# A nanobody against a Planctomycetia plasmid stabilization system protein

The surface covered by this nanobody was made mostly of loops, with adjoining strands and a short stretch of helix. It offered exposed backbone, a patch of aromatic and aliphatic side chains, and an acidic edge. It belonged to a plasmid stabilization system protein from Planctomycetia, possibly one domain of a longer chain.

Target: MPNSICIRPRARLDIVELAVFLGERNAELADRFLNACESTFQLLADSPGIGGAYPTTDQRLENLSVFRVSGFPNHVLFYYRRPQEIEIVRVLHGARDIDFILPET

Starting nanobody: EVQLVESGGGLVQAGGSLRLSCAASGSTSLLLRTGWYRQAPGKQRVVVASIAALGGTKYSNSVKGRFTISRDNAKNTVYLQMNSLKPEDTAVYYCWLLKMSGVNYWGQGTQVTVSS

Residues are numbered sequentially along each chain, not by an antibody scheme. Every structure and every effect on binding described here came from computation rather than experiment. Each mutant was built from and compared with the parent, the best design up to that point. Mutations always refer to the nanobody.

## G102→T/N104→Q

In CDR3, G102 made a backbone-to-backbone hydrogen bond with target G52, and N104 bonded to the backbone of target A53. Computed binding went down sharply, and the mutant had no reliable placement on the target. A branched threonine may have strained the loop, or the longer glutamine may have overshot its partner.

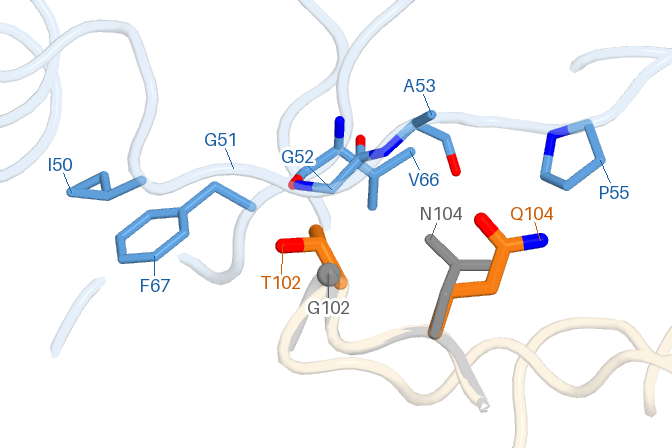
G102→T/N104→Q laid onto the parent's pose near target G52 and A53, with old side chains gray, new ones orange and target residues blue. In every panel, a dashed line is a polar contact in that particular model; some don't hold up in repeat predictions, and the text doesn't count them.

## L32→I/G102→K

L32, in CDR1, lay against the target's hydrophobic patch of Y54, V66, V76 and F78, while G102 bonded to target G52. This mutant was a far poorer predicted binder, with no dependable pose. Either a reshaped hydrophobic contact or the loss of glycine's flexibility could have been responsible.

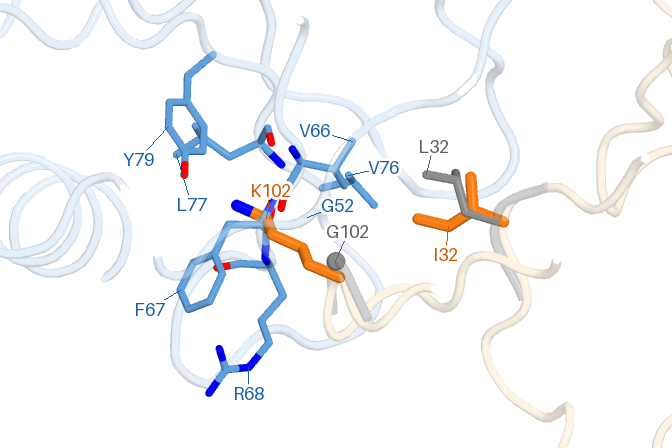
L32→I/G102→K overlaid on the parent's pose, with target G52, V66 and V76.

## S101→G/N104→L

CDR3's S101 only grazed target V66, F67 and R68, and N104 held the backbone of target A53. The pair was predicted to impair binding severely, leaving the complex uncertain. Leucine cannot make a side-chain hydrogen bond, and glycine may have loosened the loop.

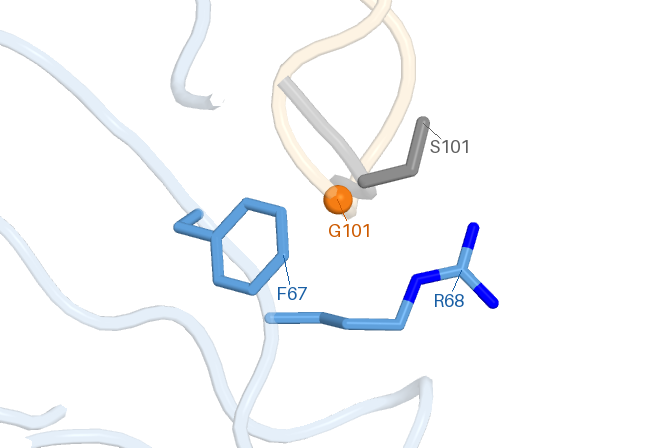
S101→G beside target F67 and R68.

## L30→V/Y59→W/M100→L

L30 in CDR1 brushed target P73 and N74, and Y59 in CDR2 brushed target T57. M100 in CDR3 rested on target N74, V76 and G94. Computed binding fell steeply, and no trustworthy pose emerged. M100 had the firmest contact to lose, making it a suspect, though the mutations could not be separated.

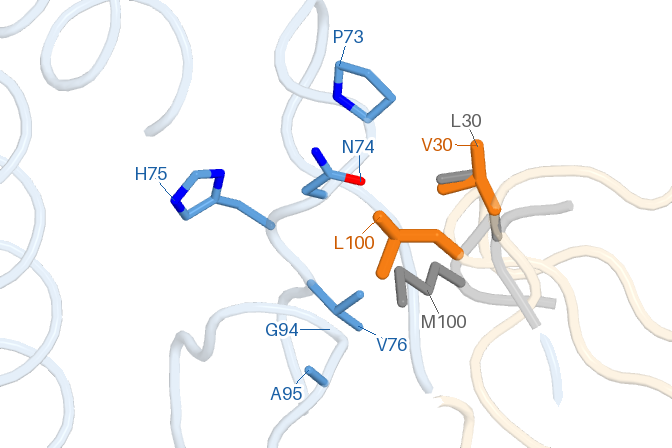
M100→L and L30→V near target P73, N74, V76 and G94.

## L32→I

Here the leucine on target Y54, V66, V76 and F78 was changed alone. The result was a much poorer predicted binder that could not be placed with confidence. Isoleucine matches leucine in size but branches closer to the backbone, so shape probably mattered as well as hydrophobicity. This mutation could by itself account for the result of L32→I/G102→K.

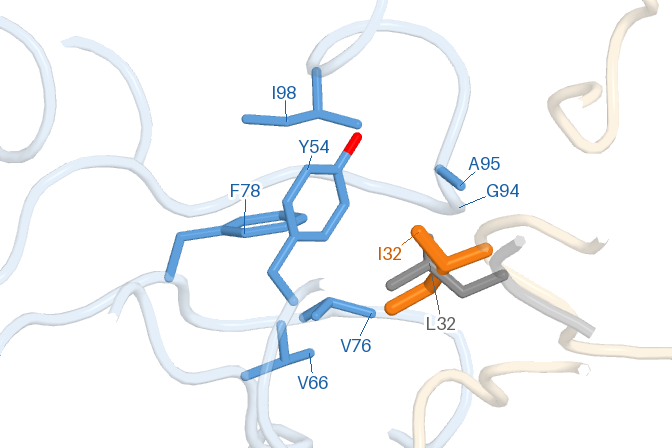
L32→I among target Y54, V66, V76 and F78.

## R33→S/W96→V

R33 in CDR1 leaned on target Y54 and formed salt bridges with target D97 and D99. W96 in CDR3 covered target P55. Together the mutations were predicted to impair binding greatly, and the pose became unreliable. Both shortened a large side chain, presumably sacrificing charge pairing and a ring against proline at once.

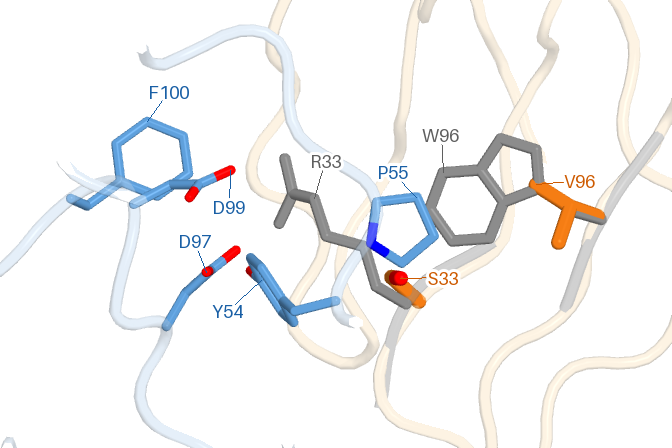
R33→S/W96→V laid onto the parent's pose, facing target Y54, P55, D97 and D99.

## S101→I

The serine that skimmed target V66, F67 and R68 was replaced alone. Computed binding dropped a long way, with no convincing complex. Such light contacts did not explain so large an effect, although a bulky, branched residue may have disturbed the CDR3 turn.

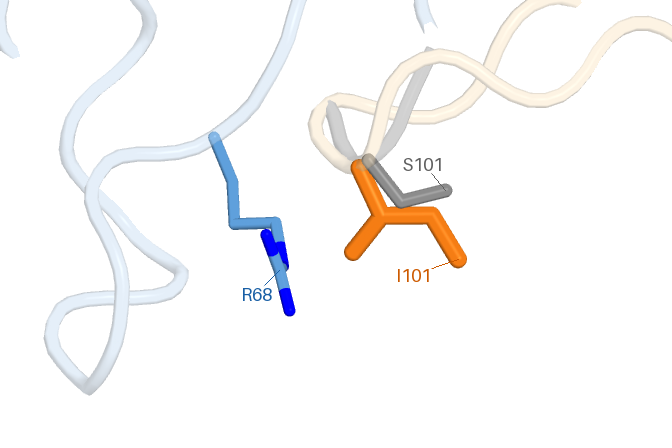
S101→I next to target R68.

## L98→F

L98 in CDR3 sat against target Y54. The mutant was a better predicted binder and became the parent. F98 spread across target G52, A53, Y54, P55 and V66, suggesting that a broad ring filled this site more completely than leucine.

The gain came despite losses elsewhere. R33 gave up its salt bridge to target D97, the nanobody's A52 left that same aspartate, and N104 no longer bonded to target A53.

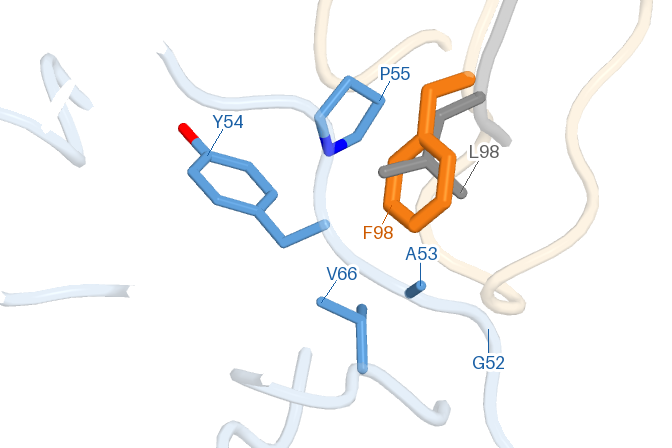
L98→F against target G52, A53, Y54, P55 and V66.

## S101→D

In the new parent, S101 still made only glancing contact with target V66, F67 and R68. Aspartate was predicted to impair binding heavily and gave no credible pose. The nearby target arginine evidently did not compensate. With a hydrophobic and a charged replacement both disfavored, serine may have suited the loop's own geometry.

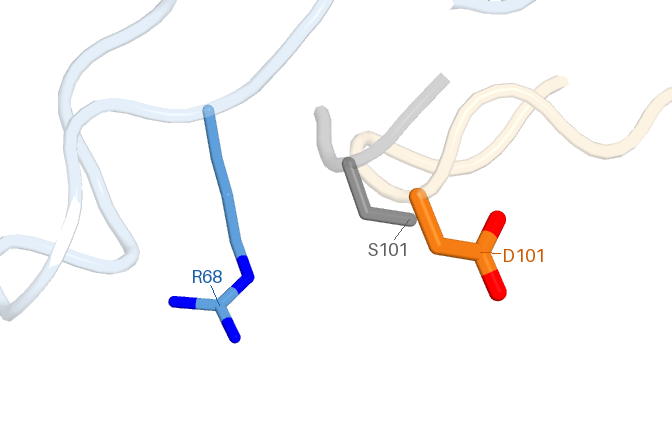
S101→D next to target R68.

## L30→M/G56→K

L30 now rested on target P73 and N74, whereas G56 in CDR2 had no lasting contact with the target. This was a far poorer predicted binder, without a reliable pose. Methionine may have fitted less well, or lysine may have altered a turn that relied on glycine; the contacts did not settle it.

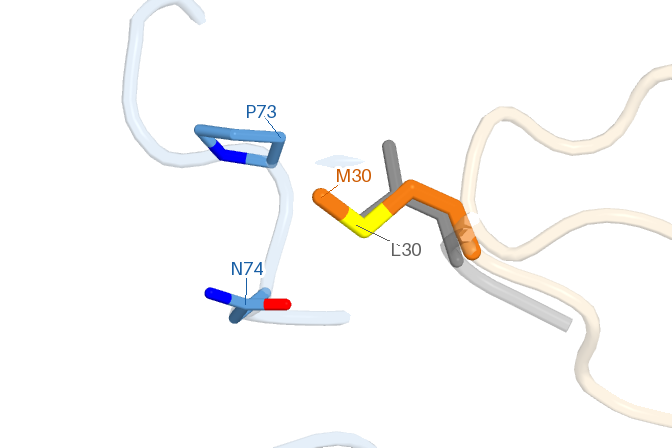
L30→M near target P73 and N74.

## L32→V/M100→S/G102→T

L32 lay on target Y54 and F78, M100 on target N74, V76 and G94, and G102 now just grazed target G52 and V66. Computed binding went far down, and the placement was uncertain. Shrinking two hydrophobic side chains probably removed packing, and valine shares the early branching of the isoleucine tried at position 32.

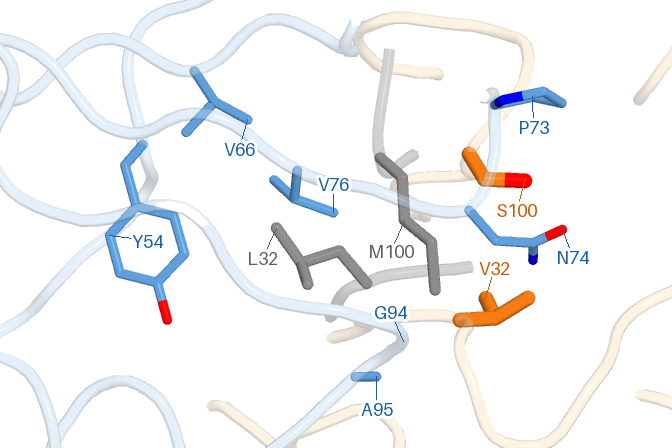
M100→S and L32→V overlaid on the parent's pose, near target Y54, N74, V76 and G94.

## A52→G/F98→L/S101→G

A52 in CDR2 had no persistent contact, F98 covered target G52 through P55 and V66, and S101 skimmed target V66 through R68. The combination was predicted to impair binding badly, and no dependable pose remained. Leucine had supported a pose in the starting design, so one or both new glycines probably contributed.

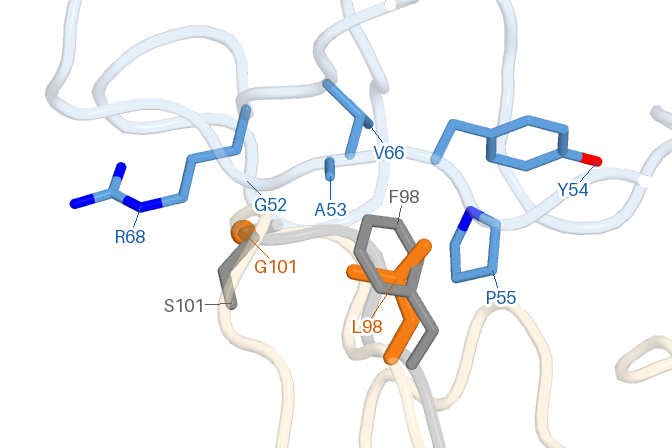
F98→L and S101→G, with target Y54, P55, V66 and R68.

## Y59→D/W96→Y

Y59 made slight contact with target T57, and W96 lay over target P55. Computed binding stayed about level, so the parent was kept. D59 brushed T57 as before, and Y96 still covered P55. A different aromatic ring apparently served on the proline, while position 59 seemed to contribute little.

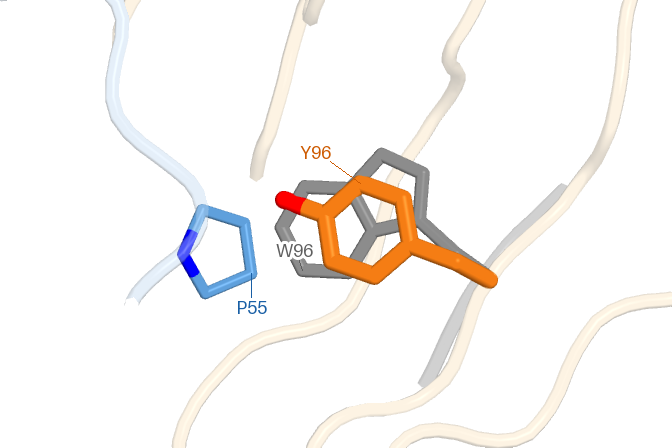
W96→Y over target P55.

## L30→N/F98→L/M100→L

L30 touched target P73 and N74, F98 covered the area around target Y54, and M100 met target N74, V76 and G94. The mutant was a much poorer predicted binder, and its pose was unresolved. Beyond giving up the ring at 98, it placed a polar residue at 30 and a branched one at 100, either of which may have loosened the packing around target N74.

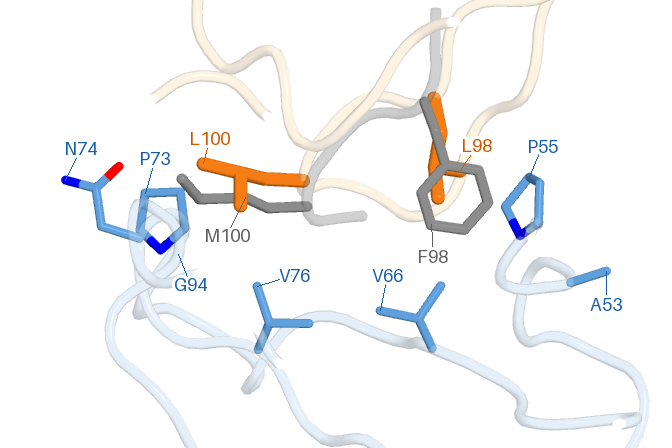
M100→L and F98→L near target P55, V66, N74 and V76.

## L30→Y/R33→K

L30 rested on target P73 and N74, while R33 lay against target Y54 and paired with target D99. Computed binding went up, and this mutant became the parent. Y30 kept the contacts with P73 and N74. K33 retained Y54 and the salt bridge, and also reached target P55, packing against it and hydrogen bonding to its backbone. That added bond was a plausible source of the gain, but so was tyrosine's larger surface.

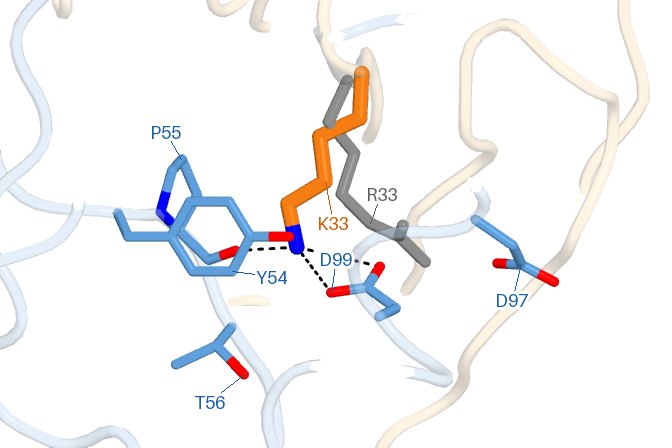
R33→K among target Y54, P55 and D99.

## L54→Y/M100→D

The nanobody's L54, in CDR2, contacted target A95 and R96, and M100 lay on target N74, V76 and G94. These mutations were predicted to impair binding drastically, with no reliable complex. Putting a charge against target V76 was probably costly, though the bulkier tyrosine could also have interfered.

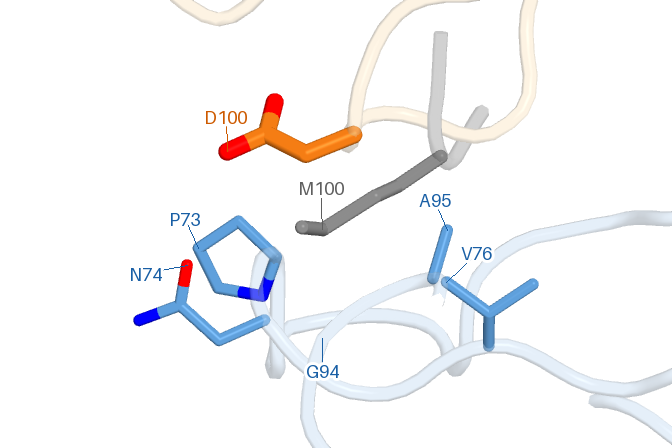
M100→D near target N74, V76 and G94.

## A52→G/K58→E/Y59→F

All three positions were in CDR2: A52 had no stable contact, K58 lay against target D99, and Y59 grazed target T57. The mutant was a better predicted binder and replaced the parent.

E58 packed against target T56 and hydrogen bonded to it and to the backbone of target T57. The nanobody's G52 still had no lasting contact, and F59 still only grazed T57. Elsewhere, L54 gained contact with target D97, and K33 lost its packing on target P55. The new hydrogen bonds may have outweighed the repulsion between E58 and nearby target D99, although K58→E was never tested alone.

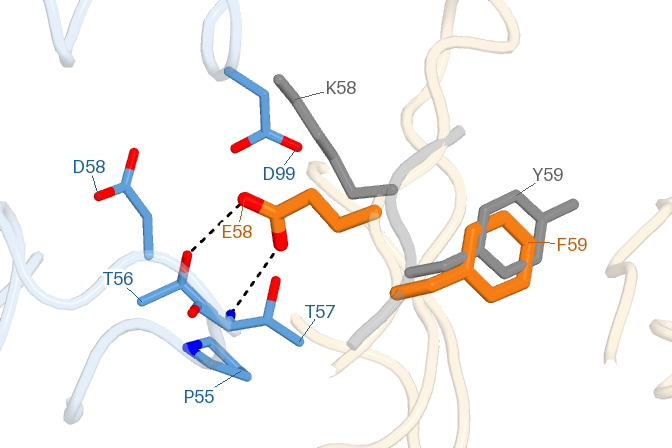
K58→E and Y59→F near target T56, T57 and D99.

## The resulting design

That last mutant was the best overall. It carried L30→Y/R33→K/A52→G/K58→E/Y59→F/L98→F and was a far better predicted binder than the starting nanobody, with a confidently modelled interface.

Final nanobody: EVQLVESGGGLVQAGGSLRLSCAASGSTSYLLKTGWYRQAPGKQRVVVASIGALGGTEFSNSVKGRFTISRDNAKNTVYLQMNSLKPEDTAVYYCWLFKMSGVNYWGQGTQVTVSS

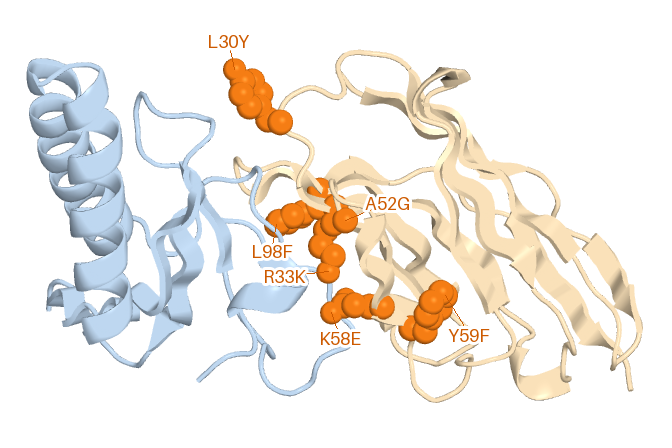
The final complex, with the target pale blue, the nanobody pale orange and side chains that differ from the start as orange spheres.

## What this target wants from a binder

The predictions favored hydrophobic coverage centered on target Y54 and P55. Phenylalanine at nanobody position 98 and leucine at 32 had the clearest support, since both positions were tested singly. An aromatic residue at 96 covered target P55, and framework V47 lay along target P55 through T57. On the flanks, Y30 met target P73 and N74, M100 met target N74, V76 and G94, and L54 met target R96 and D97.

Around this core, the models favored a positive side chain at 33, reaching target D99 and the backbone of target P55, and a hydrogen-bond acceptor at 58 for target T56 and T57. Both preferences came from combined mutations and were less certain. Position 59 seemed permissive.

The predictions argued against early branching at 32, replacing S101, and shortening 33 and 96 together. Every mutant that altered M100, G102 or N104 was also a far poorer predicted binder, though always with other mutations present, so keeping those residues was the cautious choice.